# A nanobody interface with the phosphocarrier protein HPr

The starting design was a 118-residue nanobody that sat against a largely hydrophobic helical patch on HPr, the phosphocarrier protein of the phosphotransferase system from Leptotrichiaceae.

Target sequence: MNKIKVKVLNEQGIHARPSTKICAITNKFSGNVFFRCDGENYDAKNIMTILLIGLEKGREFEIIADSGNEKEEMDLLNSLQRLIEIEQFN

Starting design: ELQLVESGGGLVQAGGSLTVSCAASGRTFSILSAGWSRQAPGKERELVAVIHRSGSTYYADTVKGRFTISRDNAKNTLYLQMNSLKPEDTAMYYCAAEIKSRRVKIYWGQGTQVTVSG

The two are predicted to dock like this:
């Protein structure tokens, strides 16, 4: 199990299109993926869950990946960090 | 414990209309955001519609212009109005909602069957 902390940087936050892009990555991962915010773990493979959370610009949260394979976990976390913080869903 | 209960499913002819609803049981303070998903036999569950905290809405391309999501916090109920129904809309429809009571939490319904004939 590995985790990273990320911050939402895009103006509109995690709405429908960002959520679709997140799930395209998370649904290819063999293990469990969670967004952790406000003391709760949310299934990041579930697009409805990501949309309902409604993470806005400036929100920090953790991404937790657990497959039992450290390389797969880090590859997933790095891909999500790039999408969220570098590409900003563009 | 708070539960979401769907109702209003049933059999409807193609071209017809149906409203499914989802009610929060027990005491709730407000529905912040809510959504509907559906699952047809042998298919993966797919997103149908979402209403965000702001009131802005999202619809899947397959339902745009035909379906309307709404919420009524006075009744602790969310709705999906389905117009111009097609046989491919046949599925189990599931609601989910972000609800503030003592704290903010996401709740899931058990589903209601919608069957479109013709």
């Amino acid at each position: 199990m590995n985790k990273i902390k990320v911050k939402v940087l895009n103006e509109q936050g995690i709405h429908a299109r960002p959520s679709t892009k997140i799930c395209a990555i998370t649904n290819k991962f063999s293990g469990n993926v969670f967004f952790r915010c406000d003391g709760e773990n949310y299934d990041a493979k579930n697009i409805m869950t990501i949309l309902l959370i409604g993470l806005e610009k400036g929100r920090e949260f953790e991404i937790i990946a657990d497959s039992g394979n450290e390389k797969e976990e880090m590859d997933l976390l790095n891909s999500l960090q790039r999408l969220i913080e570098i590409e900003q869903f563009n | 414990e708070l539960q979401l209960v769907e109702s209003g499913g049933g059999l409807v002819q193609a071209g017809g209309s149906l409203t499914v609803s989802c009610a929060a049981s027990g005491r709730t303070f407000s529905i912040l955001s809510a959504g509907w998903s559906r699952q047809a036999p042998g298919k993966e569950r797919e997103l149908v519609a979402v209403i965000h905290r702001s009131g802005s809405t999202y619809y899947a391309d397959t339902v745009k212009g035909r379906f309307t999501i709404s919420r009524d916090n006075a009744k602790n109920t969310l709705y999906l109005q389905m117009n111009s129904l097609k046989p491919e809309d046949t599925a189990m429809y599931y609601c989910a909602a972000e609800i503030k009571s003592r704290r903010v939490k996401i709740y899931w319904g058990q589903g209601t069957q919608v069957t479109v004939s013709g």

All structures and outcomes described here were computed, not measured. Numbering runs sequentially along each chain rather than following an antibody scheme.

The binder's framework residues Leu47 and Trp108, with Val50 of CDR2, gathered around target Met48. Ser33 of CDR1 met target Leu52, and Tyr58 of CDR2 rested on target Ala16. From CDR3, Ile106 lay against target Tyr42, Thr49 and Leu52, while Arg103 formed a salt bridge with target Glu40. Each variant was made from, and compared with, the best design so far.

## CDR2 and the flank of CDR3

The first variant was p.His52Gln + p.Val104Ser. Binder His52 had only grazed target Leu51, as binder Val104 had target Tyr42. The pair ranked better and was carried forward. The new Gln52 hydrogen-bonded to the backbone of target Ile14 and Leu51 and lay against target His15 and Leu51, whereas the serine stayed peripheral. Glutamine's flexible amide probably bridged the target's loop and helix, although neither mutation was tested alone.

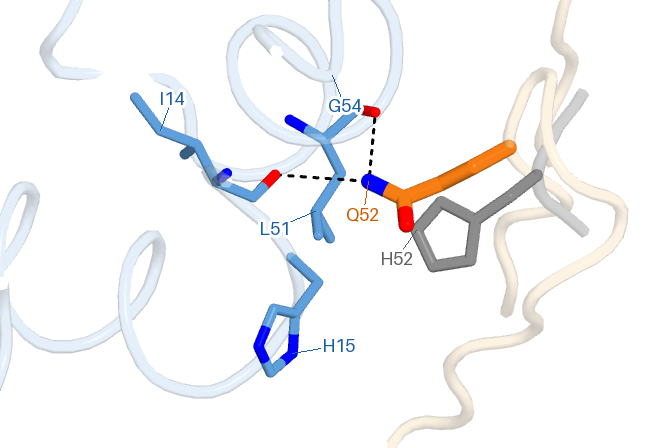
Close-up of p.His52Gln, with the old side chain gray, the new one orange, and target Ile14, His15, Leu51 and Gly54 blue. Throughout, dashed lines are the polar contacts of just the one model drawn; some don't hold up in repeat predictions, and the text doesn't count them.

Next, p.Gln52Arg + p.Ser104Glu replaced that bridging amide and the serine, which had brushed target Glu40 and Tyr42. A large predicted loss followed. Arginine made only glancing contacts, without the backbone hydrogen bonds, and glutamate came close to target Asp38. Lost bonding and repulsion between acids may both have contributed.

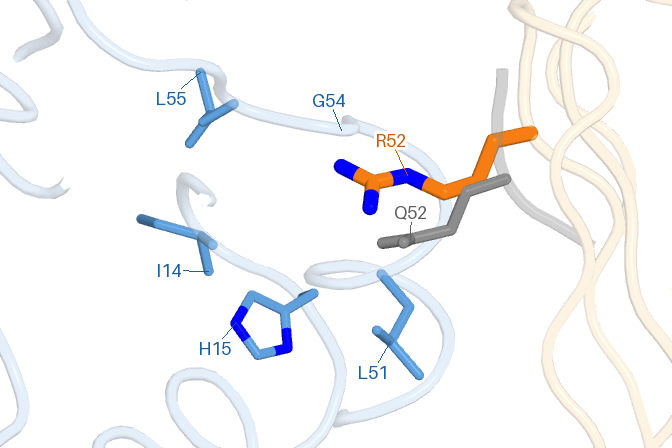
The p.Gln52Arg mutation beside target Ile14, His15, Leu51, Gly54 and Leu55.

The same glutamine and serine were exchanged in p.Gln52Tyr + p.Ser104Val. This variant ranked far worse. Tyrosine merely skimmed target His15 and Leu51, and binder Val50 and Tyr58 lost their packing on that leucine. Since the restored valine remained marginal, the likelier cause was a rigid ring unable to reproduce the amide's bonds.

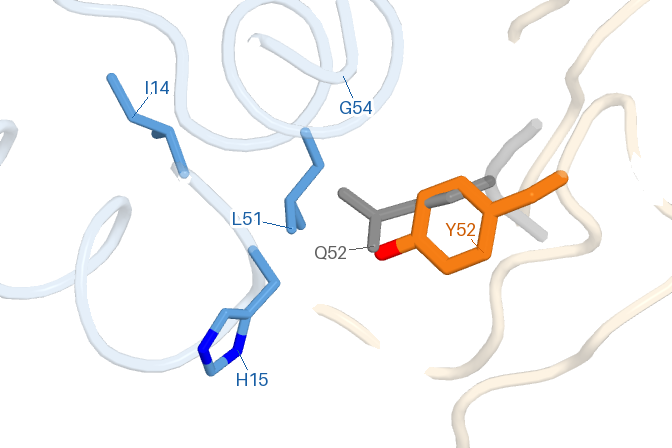
The p.Gln52Tyr mutation with target Ile14, His15, Leu51 and Gly54.

## CDR1 and CDR3 over the target helix

In p.Ala96Thr + p.Ser104Gln, the outgoing alanine had lightly touched target Met48 and Leu52, and the serine had bordered target Glu40 and Tyr42. The variant was predicted to bind more weakly. Threonine packed against target Leu52, but glutamine found no lasting partner. A hydroxyl may be unwelcome beside these hydrophobic residues, though the contacts did not settle the cause.

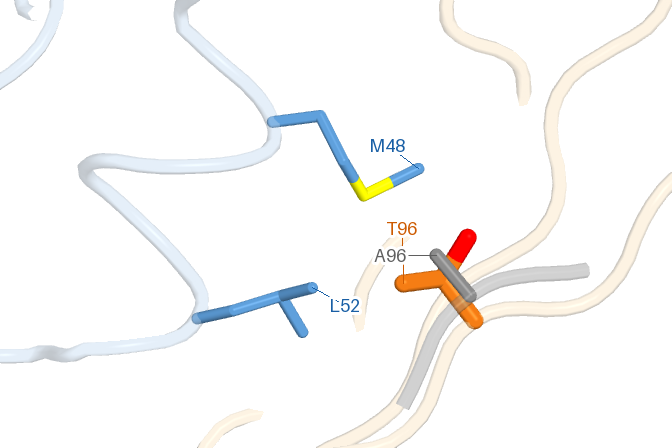
The p.Ala96Thr mutation next to target Met48 and Leu52.

The variant p.Ser33Trp + p.Arg103Tyr altered a serine that touched target Leu52 and bonded to its backbone, along with the arginine paired with target Glu40. It was expected to reduce affinity sharply. The binder could not be placed reliably, so no new contacts could be read. Tryptophan was plausibly too bulky for a site so near the helix.

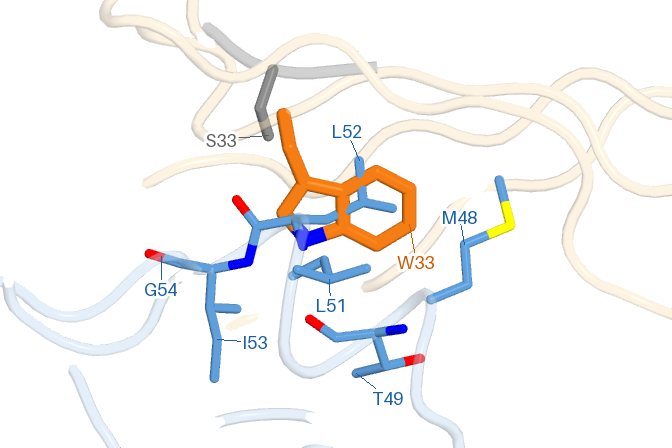
The p.Ser33Trp mutation, overlaid on the earlier pose, near target Met48, Leu51, Leu52 and Ile53.

That serine changed again in p.Ser33Ala + p.Glu98Ser + p.Arg102Pro. Binder Glu98 had grazed target Leu52 and Ile53, and binder Arg102 had lacked a steady contact. The result was a predicted gain, and all three mutations were kept. In a shifted pose, binder Ala33 still packed against target Leu52, while binder Ser98 hydrogen-bonded to the backbone of target Leu52 and Ile53. The proline just reached target Asp38.

Exposed carbonyls at a helix end suit a hydroxyl better than a carboxylate, which may explain the gain, although no mutation was isolated. It came despite losing both the hydrogen bond from binder position 33 and the salt bridge to target Glu40.

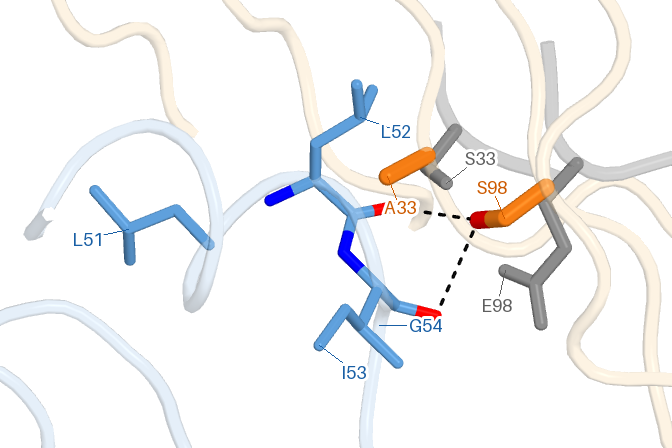
The p.Glu98Ser and p.Ser33Ala mutations, with the old binder overlaid on the new pose, beside target Leu51 through Gly54.

## The rim and the neighboring helix contacts

Before p.Arg53Lys + p.Tyr59Arg, binder Arg53 had formed a salt bridge with target Glu56, and binder Tyr59 had skimmed target Met48. The variant ranked worse. The new lysine held no steady contact, and the new arginine stayed marginal. Binder Lys100 took over the pairing with target Glu56, apparently without making up for the original arginine's reach and geometry.

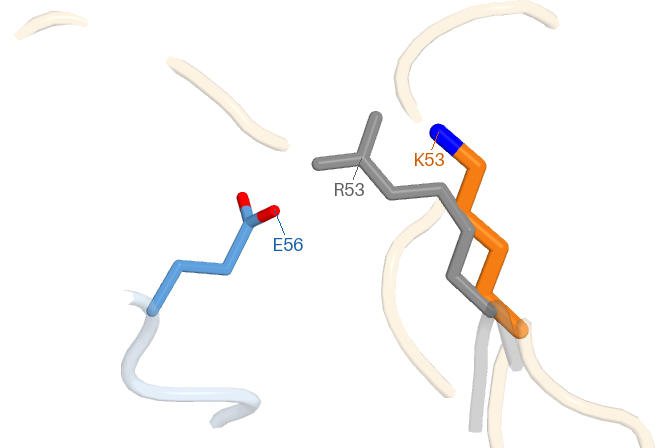
The p.Arg53Lys mutation and target Glu56.

With p.Ser54Asn + p.Ile106Phe, a serine without a partner changed alongside an isoleucine that packed against target Tyr42 and Leu52 and bonded through its backbone to the tyrosine. Predicted binding weakened. Asparagine remained unengaged, while phenylalanine added packing on target Thr49 and Ile53 but lost the hydrogen bond. Broader contact perhaps came at the cost of backbone alignment.

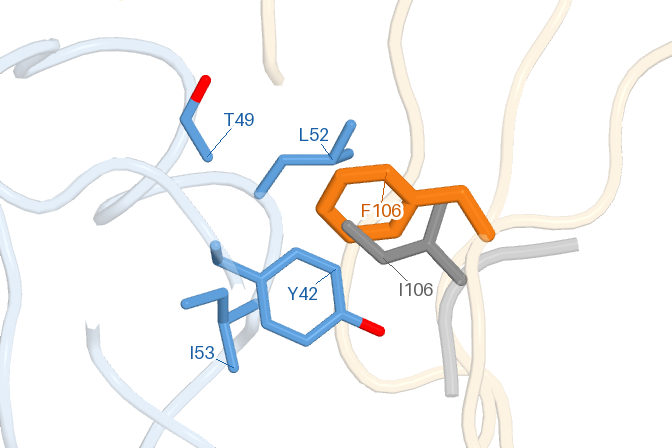
The p.Ile106Phe mutation among target Tyr42, Thr49, Leu52 and Ile53.

The pair p.Gln52Leu + p.Ser98Trp replaced side chains that bonded to the target backbone, the glutamine at Leu51 and the serine at Leu52 and Ile53. The predicted loss was large. No dependable arrangement of the complex emerged. Leucine cannot form side-chain hydrogen bonds and tryptophan needs far more room than serine, so either could have disrupted the fit.

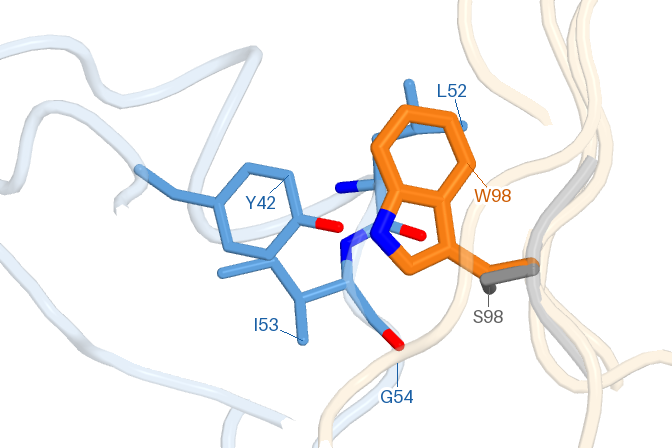
The p.Ser98Trp mutation, overlaid on the earlier pose, with target Tyr42, Leu52, Ile53 and Gly54.

In p.Leu32Val + p.Arg103Phe, the old leucine had rested on target Gly54, and the arginine now only brushed target Asp38. The ranking was essentially unchanged, and neither mutation was retained. Valine contacted target Gly54 and Glu56, while phenylalanine stayed at the fringe. Both sites seemed tolerant, and the arginine's charge appeared dispensable in this pose.

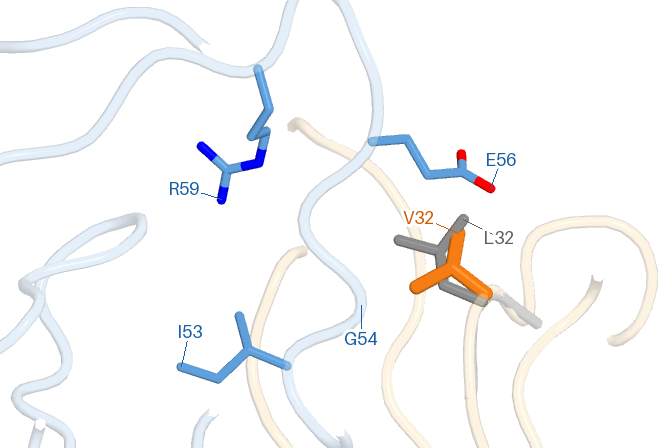
The p.Leu32Val mutation near target Ile53, Gly54, Glu56 and Arg59.

## The target backbone and the edge at Asp38

The glutamine and serine bonded to the target helix were revisited in p.Gln52Arg + p.Ser98Arg. This design was predicted to bind much more weakly. The pose shifted, and binder Arg98 formed a salt bridge with target Asp38, keeping a backbone bond to target Ile53 but not Leu52. Binder Arg52 again made only faint contacts. The new charge pair apparently could not replace the lost hydrogen bonds.

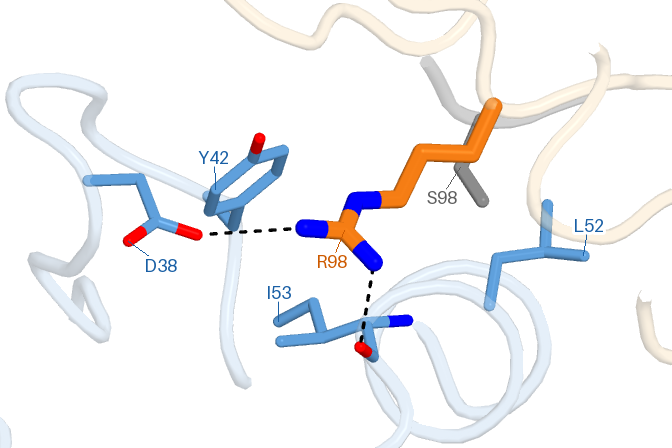
The p.Ser98Arg mutation, with the old binder overlaid on the new pose, beside target Asp38, Tyr42, Leu52 and Ile53.

The variant p.Gln52Val + p.Ser104Lys + p.Ile106Tyr changed the glutamine bonded to target Leu51, a serine bordering target Cys37, Asp38 and Arg59, and the isoleucine on target Tyr42 and Leu52. It ranked far worse. Valine offered packing alone, and lysine had no stable partner. Tyrosine bonded to the backbone of target Ile53, but the bond to target Tyr42 disappeared. Binder Val50 also lost its packing on target Leu51 and Leu52, suggesting several overlapping costs.

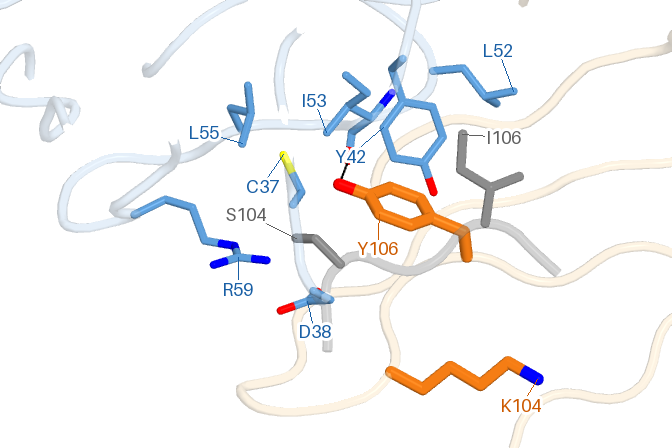
The p.Ile106Tyr and p.Ser104Lys mutations with target Asp38, Tyr42, Leu52, Ile53 and Arg59.

In p.Gln52Ile + p.Ser54Leu, the same glutamine was exchanged together with a serine that lacked steady target contact. The combination was expected to reduce affinity. Isoleucine lay against target Leu51 without a hydrogen bond, the new leucine stayed unengaged, and binder Val50 again lost packing on target Leu51 and Leu52. Hydrophobic contact seemed a poor substitute for the amide.

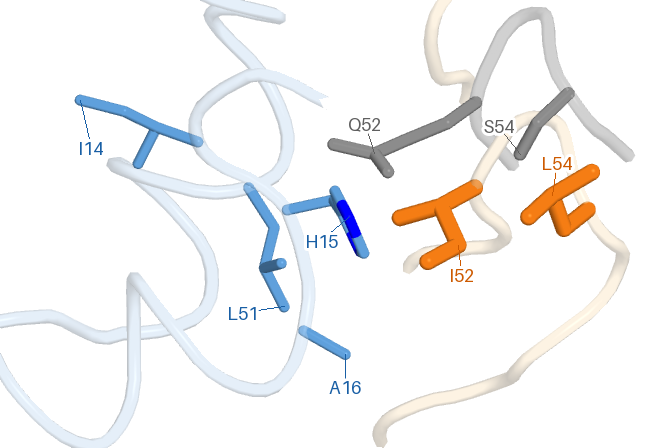
The p.Gln52Ile and p.Ser54Leu mutations near target Ile14, His15, Ala16 and Leu51.

The pair p.Ala34Gly + p.Ser104Asp involved light contacts, the alanine's with target Leu52 and the serine's around target Asp38. A predicted loss resulted. Aspartate sat near that target acid, and the pose shifted, taking binder Leu47 off target Thr49 and Leu52. Repulsion was a plausible cause, as with the earlier glutamate, though glycine might also have loosened CDR1.

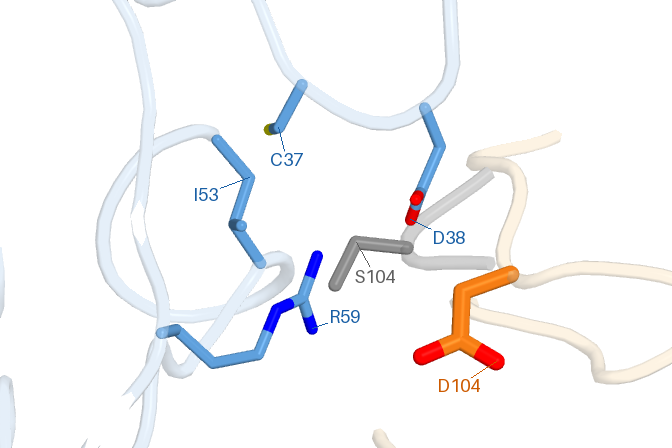
The p.Ser104Asp mutation beside target Cys37, Asp38, Ile53 and Arg59.

Then p.Gln52Asn + p.Pro102Lys + p.Ser104Tyr shortened the amide bonded to target Leu51 and replaced residues that grazed target Asp38. Modelled binding was much weaker. Tyrosine packed broadly against target Cys37, Ile53, Leu55 and Arg59 and added hydrogen bonds, while lysine stayed peripheral. Asparagine, however, only brushed target His15, and binder Leu47 and Val50 lost some helix contacts. The shorter amide probably could not span the gap, and the tyrosine may have drawn the binder out of position.

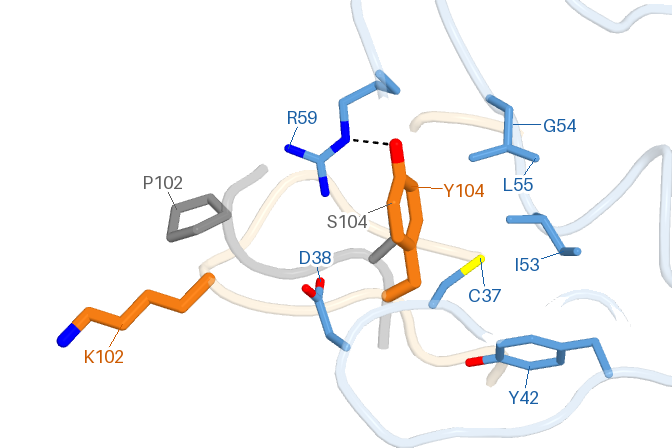
The p.Ser104Tyr and p.Pro102Lys mutations among target Cys37, Asp38, Tyr42, Ile53, Leu55 and Arg59.

## CDR2 between target His15 and Met48

Neither residue replaced in p.Ser56Phe + p.Lys100Leu had held a steady target contact. The variant was predicted to bind more tightly and became the best design so far. Phenylalanine settled against target His15, and binder Ser104 gained packing on target Asp38, while the leucine remained unengaged. An aromatic ring suits histidine's flat surface and was the likelier contributor, though an indirect effect of the leucine on CDR3 could not be excluded.

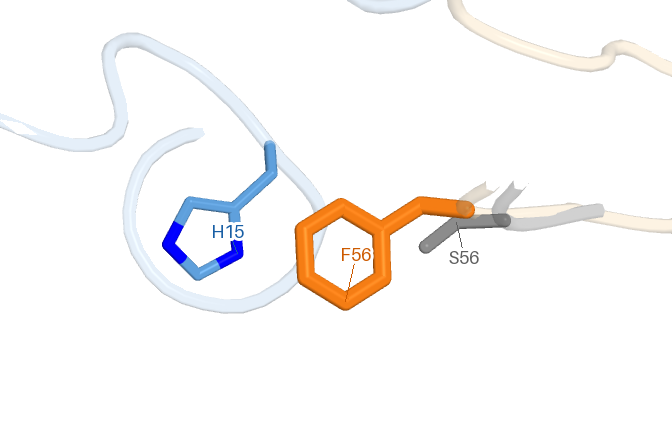
The p.Ser56Phe mutation and target His15.

In p.Val50Met + p.Ser98Ile, the valine had nestled against target Met48, Leu51 and Leu52, and the serine had bonded to the backbone of target Leu52 and Ile53. The variant ranked far worse, and its position on the target was uncertain. Methionine may have crowded the hydrophobic center, while isoleucine offered no hydroxyl for the helix end.

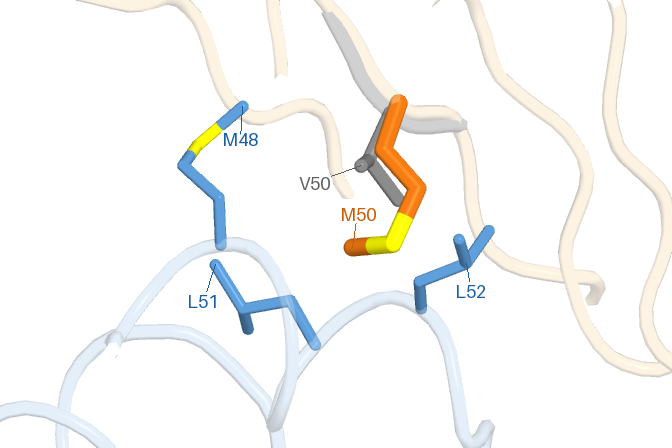
The p.Val50Met mutation, overlaid on the earlier pose, with target Met48, Leu51 and Leu52.

## The interface as a whole

The best design overall carried p.Ser33Ala + p.His52Gln + p.Ser56Phe + p.Glu98Ser + p.Lys100Leu + p.Arg102Pro + p.Val104Ser. It ranked far better than the start, and its interface was predicted with confidence.

Final design: ELQLVESGGGLVQAGGSLTVSCAASGRTFSILAAGWSRQAPGKERELVAVIQRSGFTYYADTVKGRFTISRDNAKNTLYLQMNSLKPEDTAMYYCAASILSPRSKIYWGQGTQVTVSG

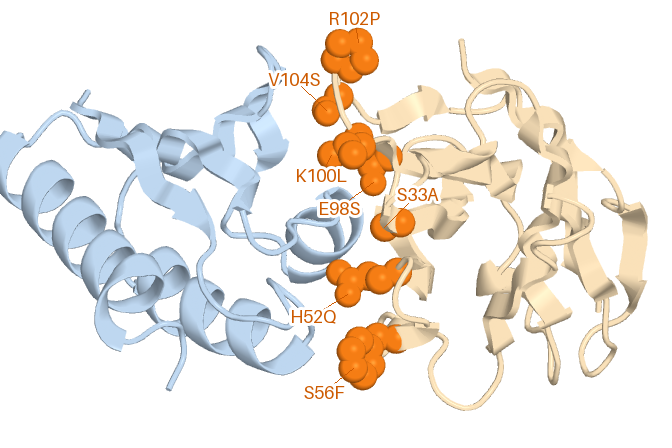
The whole final complex, with the target pale blue, the binder pale orange, and side chains that differ from the start as orange spheres.

The predictions favored a compact hydrophobic center, with binder Ala33, Leu47, Val50 and Ile106 covering the target helix around Met48, Leu51 and Leu52. Beside it, they favored neutral hydrogen-bond donors of suitable length: binder Gln52 for the backbone of target Ile14 and Leu51, and binder Ser98 for that of target Leu52 and Ile53. Every variant that replaced either ranked worse, although each also carried another mutation.

At the rim, the preferred arrangement placed the binder's aromatic Phe56 and Tyr58 against target His15, and binder Arg53 opposite target Glu56. The small, neutral binder Ser104 hydrogen-bonded to target Asp38 and Arg59, while the backbone of binder Ile106 held target Tyr42.

With the same caution about combined mutations, the predictions argued against bulk at binder positions 33, 50 and 98, aromatic rings at 106, and acids or long side chains at 104. On this target, they favored preserving backbone hydrogen bonds over trading them for extra packing or a new salt bridge.